Reshaping a minibinder against a Hymenobacter heavy-metal resistance protein

An arginine stands out from a helix of the target, a heavy-metal resistance protein from Hymenobacter, offering a charged tip for salt bridges and a long stem to pack against. More arginines and an exposed leucine lie nearby.

The target sequence is MKNVSAFFFFLVMLAGYVATADSGDQNELSARSTQLTRRMALRTPLNEGQYMKVRQLNMRLLAEVPAAQAQFSGDAAALDKQLAEVQARYEWDLATILWPRQMQAYTQAKADLMAFGNR

The starting minibinder, 75 residues long, is MSDEERRERKRRFYERLAAEEPVQNTQEFRLLSAQLRRAGKLNPEIEASLRAEFKQETEEFIREVAEKLAEIDAA

Computed backbone of the complex, before any changes:
């Protein structure tokens, strides 16, 4: 629906998509990782070398979120804590791949998404 | 690697992204639809809405790649 920032739209879809997905299938994880990484490559932007590394990182992220949901399905507080830890690891590793300006753009896009979603 | 060779490699990278987008986005739509159907959360109205959103995202992606390519050619 929103065309203003496809990066924000993709992040919102990713969050909802992961929450509803049964993602044990490697083909699904690979396809979803590729789609997320393609959006990042255009909008960060990424170069081809960064693309390859970020894609591997995104595959890990997309595997870890549903695993956490399965492990802590009856405990919302424990799930929130685990997802925060998954996000922190992802962002730490992403910062080793991106240049500082690219990482700042990622951080700003995340902050804008959180502000928009709280309205 | 010369500046022109670097620019051409960058152009080809983004051109590949655009060329692959329709197939990749359609695959993602099909996977999401199948997941929702298995969960009992898909009906024809929701499916049509999702199809339209994914089509719109493909069109936007290709438009944004064209803008990026124009920036590369201008540099």
């Amino acid at each position: 629906m929103k065309n203003v920032s496809a990066f924000f739209f993709f992040l919102v879809m990713l969050a909802g998509y992961v929450a509803t997905a049964d993602s044990g299938d490697q083909n699904e994880l690979s396809a979803r990782s590729t789609q997320l990484t393609r959006r990042m490559a255009l909008r960060t932007p990424l170069n081809e070398g960064q693309y390859m590394k970020v894609r591997q990182l995104n595959m890990r992220l997309l595997a870890e979120v549903p695993a956490a949901q399965a492990q802590f399905s009856g405990d919302a507080a424990a799930l929130d804590k685990q997802l925060a830890e998954v996000q922190a690891r992802y962002e730490w590793d992403l910062a080793t791949i991106l240049w500082p300006r690219q990482m700042q753009a990622y951080t700003q896009a995340k902050a804008d998404l959180m502000a928009f979603g709280n309205r | 690697m010369s500046d022109e060779e670097r620019r051409e490699r960058k152009r080809r990278f983004y051109e590949r992204l655009a060329a692959e987008e329709p197939v990749q986005n359609t695959q993602e739509f099909r996977l999401l639809s199948a997941q929702l159907r298995r969960a009992g959360k898909l009906n024809p109205e929701i499916e049509a809405s999702l199809r339209a959103e994914f089509k719109q995202e493909t069109e936007e992606f290709i438009r944004e790649v064209a803008e990026k390519l124009a920036e590369i050619d201008a540099a």

All structures and outcomes here are computed predictions, and none has been measured.

That arginine is target R38, initially surrounded by binder L17, E20, E21 and Q24 from the first helix and F61 from the second. Binder Y14, F61, E64 and V65 gather around target L42, while binder F13 lies against target A41, N47, E48 and Y51. Each round alters the working design, meaning the best one so far.

Round 1 tries Q24H, and predicted affinity is greatly diminished versus the starting design. Binder Q24 rests against target R38, and with histidine there is no reliable model of the complex. A rigid ring may fit beside the arginine less well than a flexible chain does.

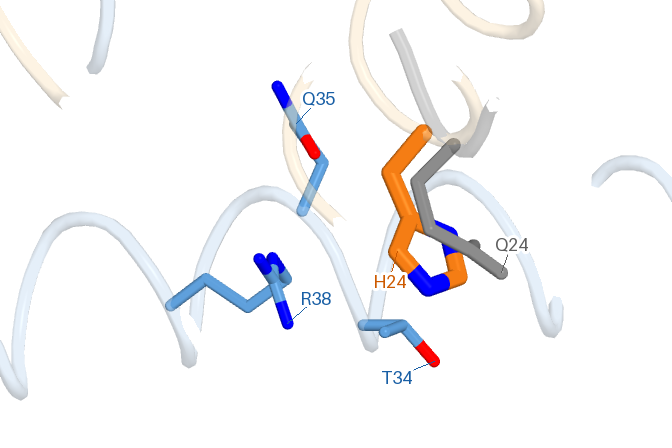
Q24H beside target T34, Q35 and R38, with the old side chain gray, the new one orange and target residues blue. Here and below, any dashes link polar atoms that lie close in one sampled model; the text counts only contacts that most of the models share.

With A18W, E21D, E28Y and V65I in round 2, the binder is predicted to bind far less avidly. Binder E21 had paired with target R38 and R39, and binder E28 had hydrogen-bonded to target Y17. A shorter acid or added bulk could upset these contacts, but no dependable structure emerges to show how.

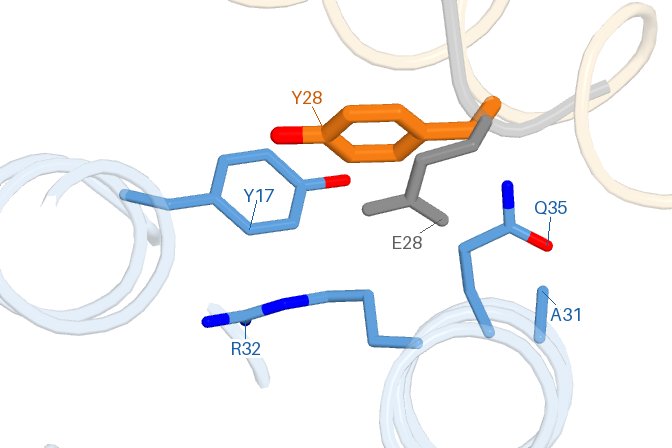
E28Y, overlaid on the earlier pose, with target Y17, A31, R32 and Q35.

After E21S, L31V and Q35E in round 3, computed affinity is much lower. These first-helix changes remove the charge facing target R38 and R39 and alter the side chains touching target E28 and A21. The variant cannot be placed with confidence, and the starting design stays.

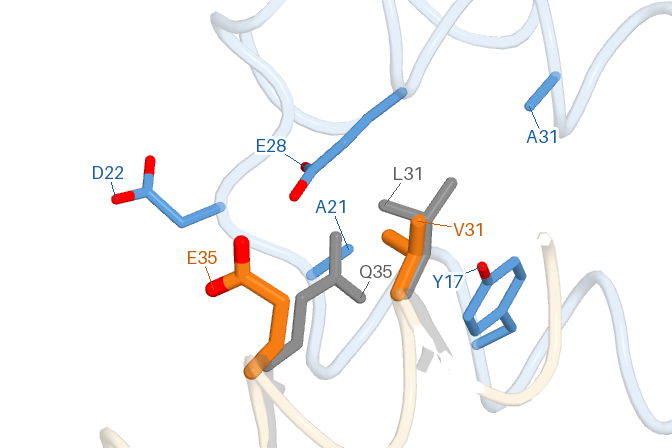
Q35E and L31V, overlaid on the earlier pose, near target A21, E28 and A31.

Round 4 brings R9S, L32E and K68R, and predicted affinity improves over the working design. On the second helix, K68 only grazed target L42 and P45, whereas R68 lies against both and hydrogen-bonds to the L42 backbone. Arginine's broad tip plausibly suits this helix end, though its effect is not isolated. The binder also shifts, and its E28 leaves target Y17 and takes over from binder E21 in pairing with target R39. All three changes carry forward.

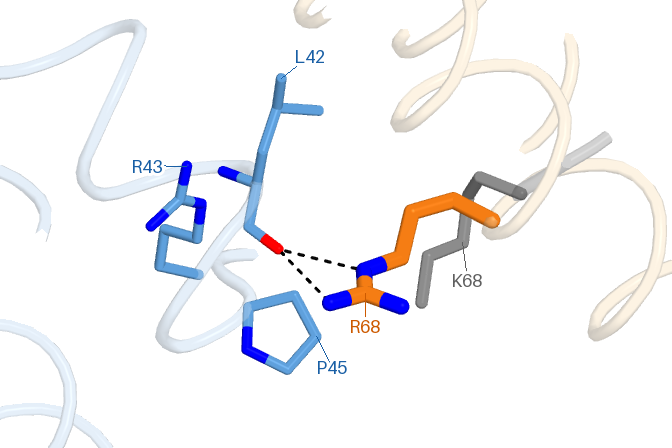
K68R with target L42, R43 and P45.

With E28M in round 5, the binder is expected to bind more avidly. The first-helix glutamate had a salt bridge to target R39 and a hydrogen bond to target Q35. Methionine gives these up and lies along target A31, R32 and Q35, suggesting that covering their nonpolar parts is worth more here. M28 joins the working design.

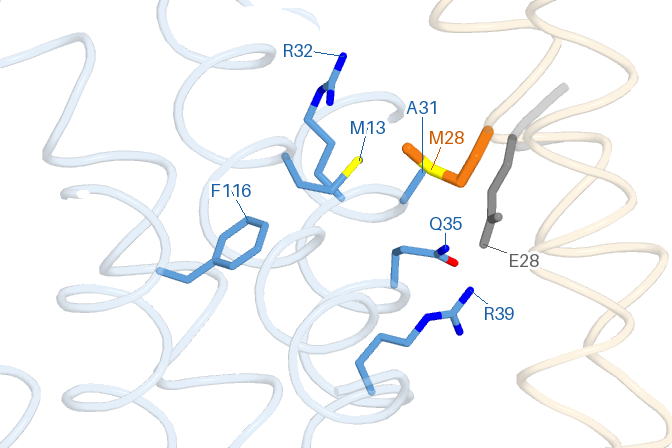
E28M with target A31, R32, Q35 and R39.

After F13L, E20Y and F61D in round 6, modelled affinity is far lower. Binder F13 had touched target Y51, E20 had paired with target R38, and F61 had covered target R38, R39 and L42. No credible complex results, perhaps partly because aspartate is a poor cover for leucine.

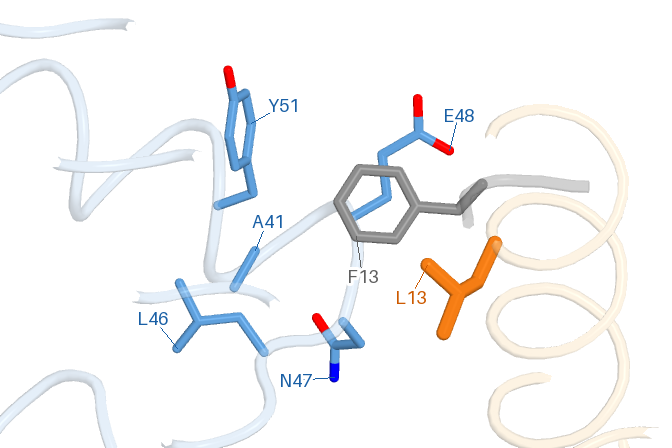
F13L, overlaid on the earlier pose, near target N47, E48 and Y51.

Round 7 introduces D3E, K10Q, Q35E and I62L, and predicted affinity improves. Binder E35 trades hydrogen bonds to target T20 and R32 for a salt bridge with R32. Binder Q10, unlike the lysine, reaches target N47 and bonds to the L46 backbone, which binder Y14 releases. Positions 3 and 62 make no lasting contact, so the new polar pairings are the likelier cause. All four changes are kept, including Q35E, which fared badly in different company in round 3.

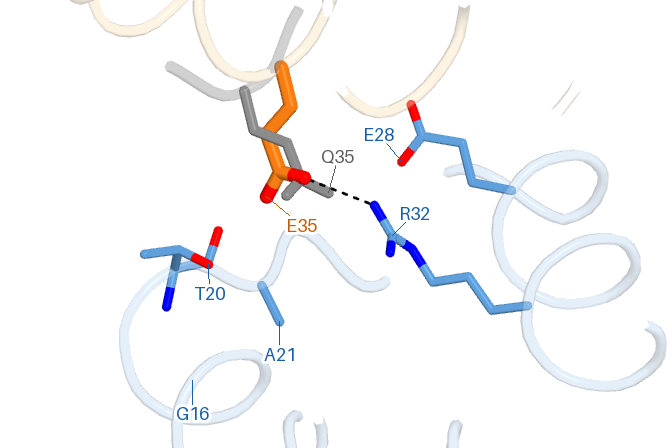
Q35E with target T20, A21, E28 and R32.

With F13H, E21D, Q27Y and R38N in round 8, the binder is predicted to bind much less avidly. The binder's own R38 had formed a salt bridge with target E28, which asparagine cannot do, and histidine makes the ring facing target Y51 more polar. Without a trustworthy structure, the cause stays open.

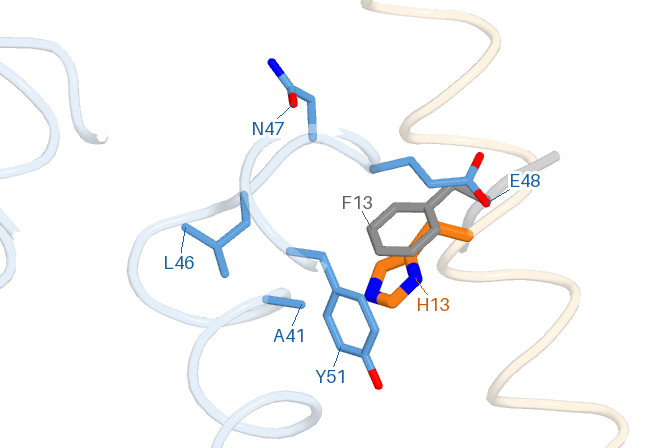
F13H, overlaid on the earlier pose, near target A41, E48 and Y51.

After F13L, E21S and Q24M in round 9, computed affinity is lower. Binder L13 touches target L46 but loses A41 and E48, and binder S21 offers target R38 a hydrogen bond in place of a salt bridge. Binder M24 spreads across target T34, Q35 and R38, yet the set as a whole falls short.

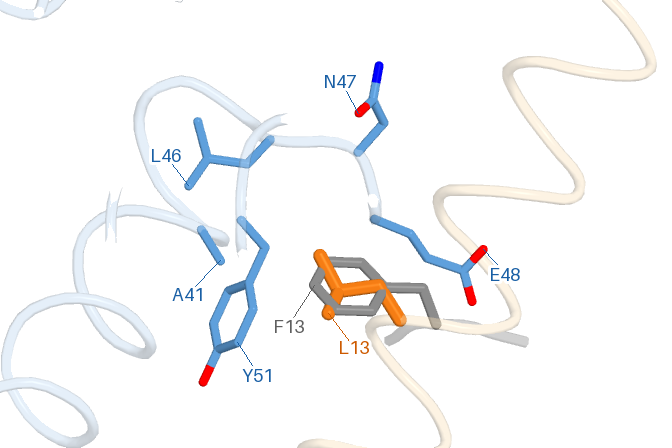
F13L with target A41, L46, N47, E48 and Y51.

Round 10 tries R16A, E35Y and R68P, and predicted affinity is sharply diminished. The salt bridges from binder R16 to target E48 and from binder E35 to target R32 vanish, with Y35 turning to target T20. Proline gives up the hold on target L42 and P45 and may also strain the second helix.

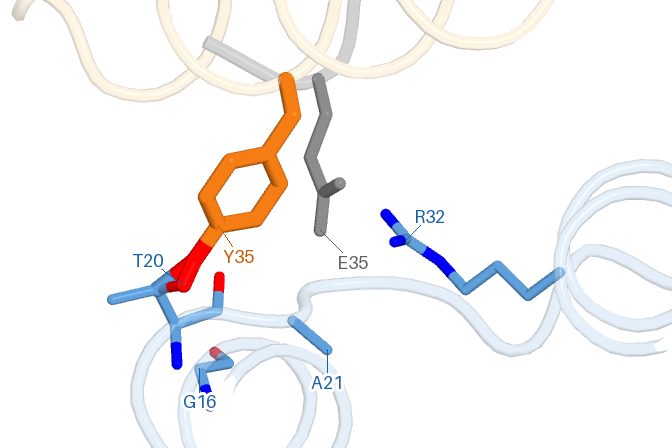
E35Y with target G16, T20, A21 and R32.

With R16H, E20W and E21G in round 11, the binder is expected to bind far less avidly. The original residues paired with target E48 and R38. Stripping those charges from the first helix, while adding a helix-loosening glycine, may explain why no convincing binding mode appears.

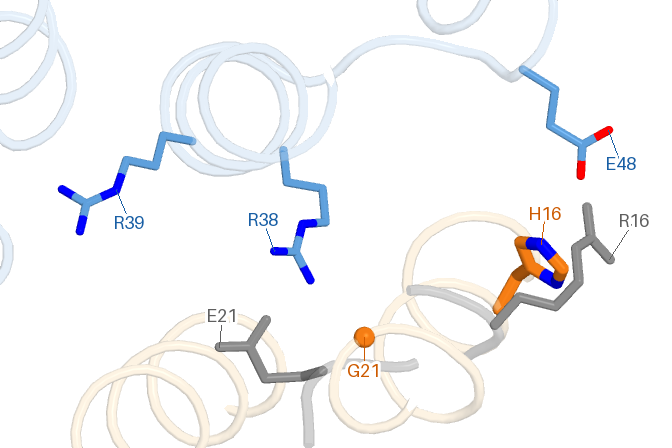
E21G and R16H with target R38, R39 and E48.

After F13S, L31K, E35Y and E57W in round 12, modelled affinity is much lower. The binder loses its ring beside target Y51, its leucine against target E28 and acids facing target R32 and R39. Its placement becomes too uncertain to separate these effects.

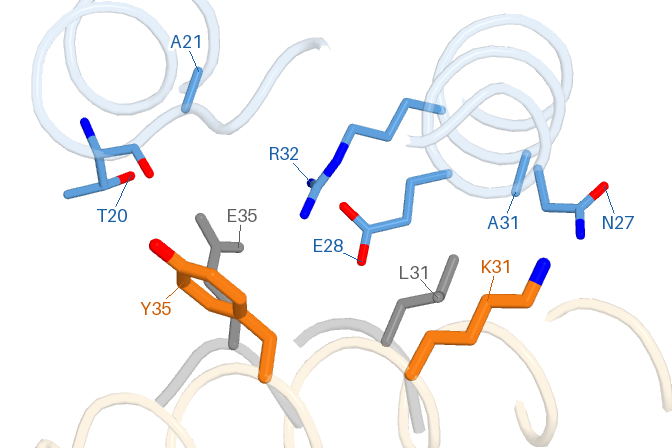
E35Y and L31K, overlaid on the earlier pose, near target T20, E28 and R32.

Round 13 makes F13L alone, and predicted affinity is diminished. Leucine again gains target L46 and loses A41. Binder Q10 lets go of the target L46 backbone, and binder R12 replaces R16 as the salt-bridge partner of target E48. Phenylalanine's larger, flat ring seems to seat this end of the helix better, and its loss could account for much of round 9.

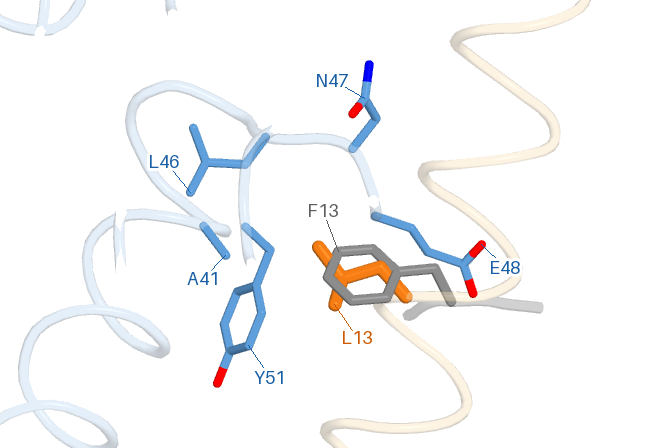
F13L among target A41, L46, N47, E48 and Y51.

With R6Q in round 14, the binder is predicted to bind about as before. Neither side chain, early in the first helix, keeps contact with the target, which probably explains the indifference. The working design retains R6.

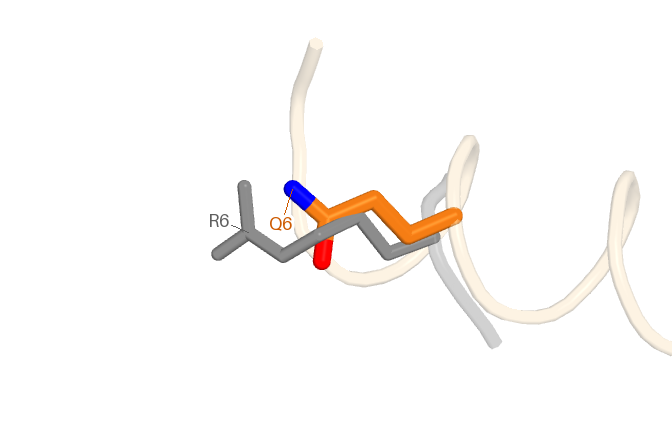
R6Q, with no target residue close enough to draw.

After Y14A, F54W and E64K in round 15, computed affinity is lower. Alanine no longer reaches target L42, and binder K64 puts a positive charge where glutamate had paired with target R43. Binder Q10 and R68 also lose their bonds to the target backbone. These losses apparently outweigh the closer fit of binder W54 against target Q35.

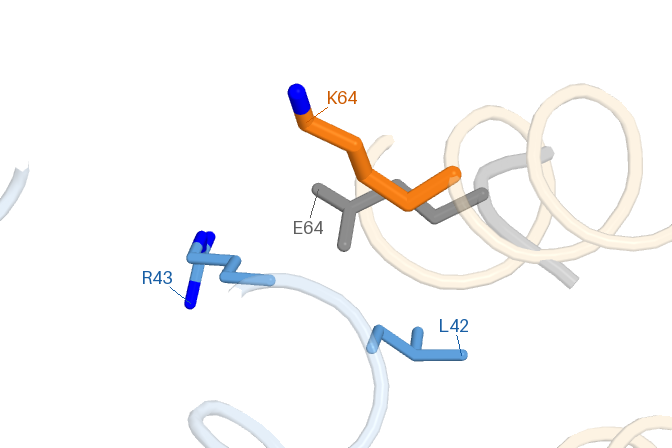
E64K with target L42 and R43.

Round 16 combines Q10T, E21I, E32W and E57Y, and predicted affinity falls steeply. The glutamates had paired with target R38, R32 and R39 respectively, and binder Q10 had bonded to the target L46 backbone. No reliable complex is found, consistent with an arginine-rich surface needing acidic partners.

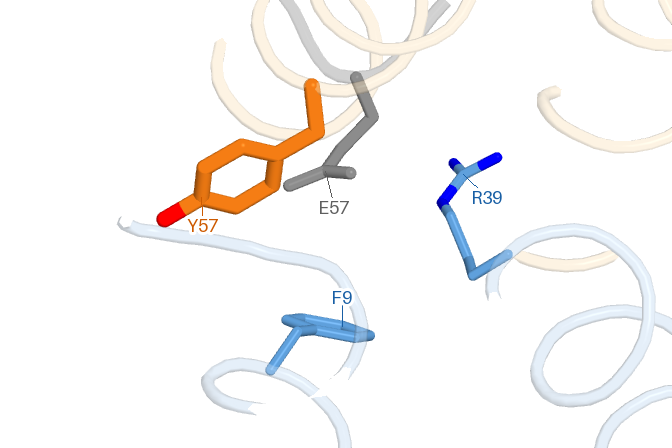
E57Y, overlaid on the earlier pose, with target F9 and R39.

With F13M, F54L, E60Y and R68W in round 17, the binder is expected to bind much less avidly. Binder M13 misses target A41 and N47, while W68 keeps the backbone bond to target L42 but stops packing against it. New contacts also form, including binder Y60 with target N3, so the contacts do not fully explain so large a drop.

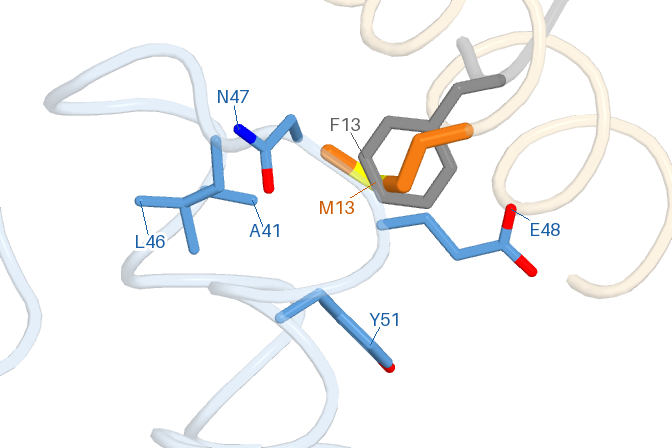
F13M with target A41, L46, N47, E48 and Y51.

After F13V, R16L, L17K and E64L in round 18, modelled affinity is far lower. The new leucines cannot form salt bridges with target E48 and R43, valine shrinks position 13, and binder K17 brings a like charge toward target R38. Any of these could contribute, as the complex cannot be modelled confidently.

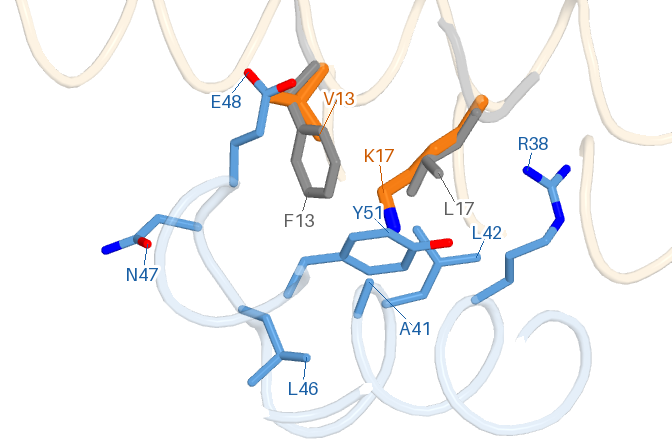
L17K and F13V, overlaid on the earlier pose, near target R38, A41 and Y51.

Round 19 applies F13L, Y14F, M28E and R68K, and predicted affinity is greatly diminished. Binder L13 loses target A41, binder E28 gives up packing against target A31 and R32, and K68 lacks the bond to the target L42 backbone. Binder F14 adds contact with target A41 and P45, seemingly too little to compensate.

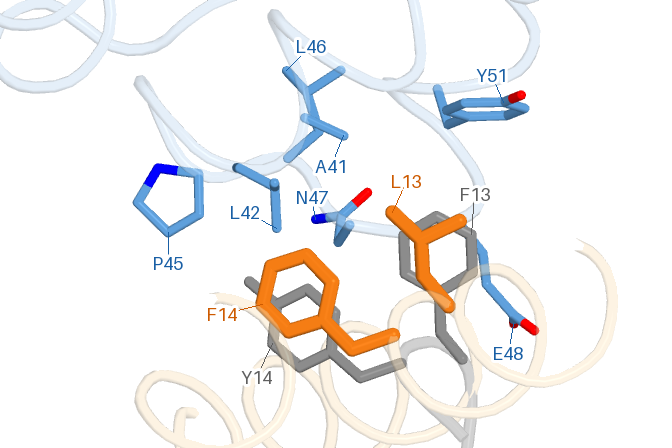
F13L and Y14F with target A41, L42, P45 and Y51.

The best design overall is the one from round 7, predicted to bind far better than the start. It carries D3E, R9S, K10Q, E28M, L32E, Q35E, I62L and K68R.

Its sequence is MSEEERRESQRRFYERLAAEEPVQNTQMFRLESAELRRAGKLNPEIEASLRAEFKQETEEFLREVAERLAEIDAA

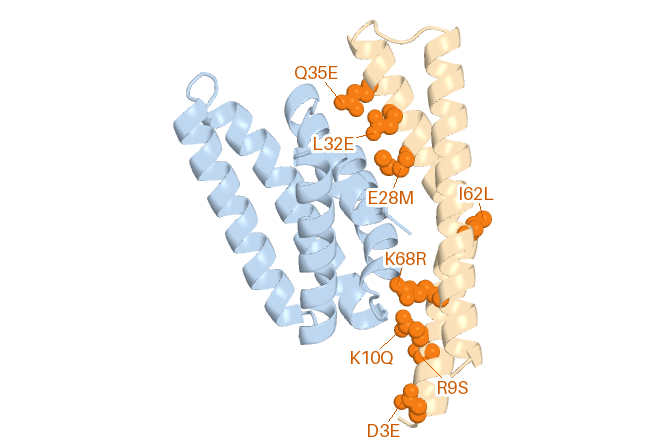
The final complex, with the target pale blue, the binder pale orange and side chains that differ from the start as orange spheres.

The predictions favor a binder that meets this target's arginines with acids: binder E20 and E21 for target R38, E32 and E35 for target R32, E57 for target R39, and E64 for target R43. Binder R16 and R38 answer target E48 and E28 in turn. Where the target's helix gives way to a loop, long hydrogen-bond donors suit the exposed backbone, with binder Q10 reaching target L46 and binder R68 reaching target L42. Support for these pairings comes from grouped changes, so their individual worth is uncertain.

The clearest preferences come from single changes on the binder: phenylalanine over leucine at 13, glutamine over histidine at 24, and methionine over glutamate at 28, even at the cost of a salt bridge. The favored design also keeps binder L17 against target R38, and binder Y14, F61 and V65 around target L42. The predictions argue against giving up the phenyl ring at 13, removing several charge pairs at once, or placing lysine beside the target's arginines.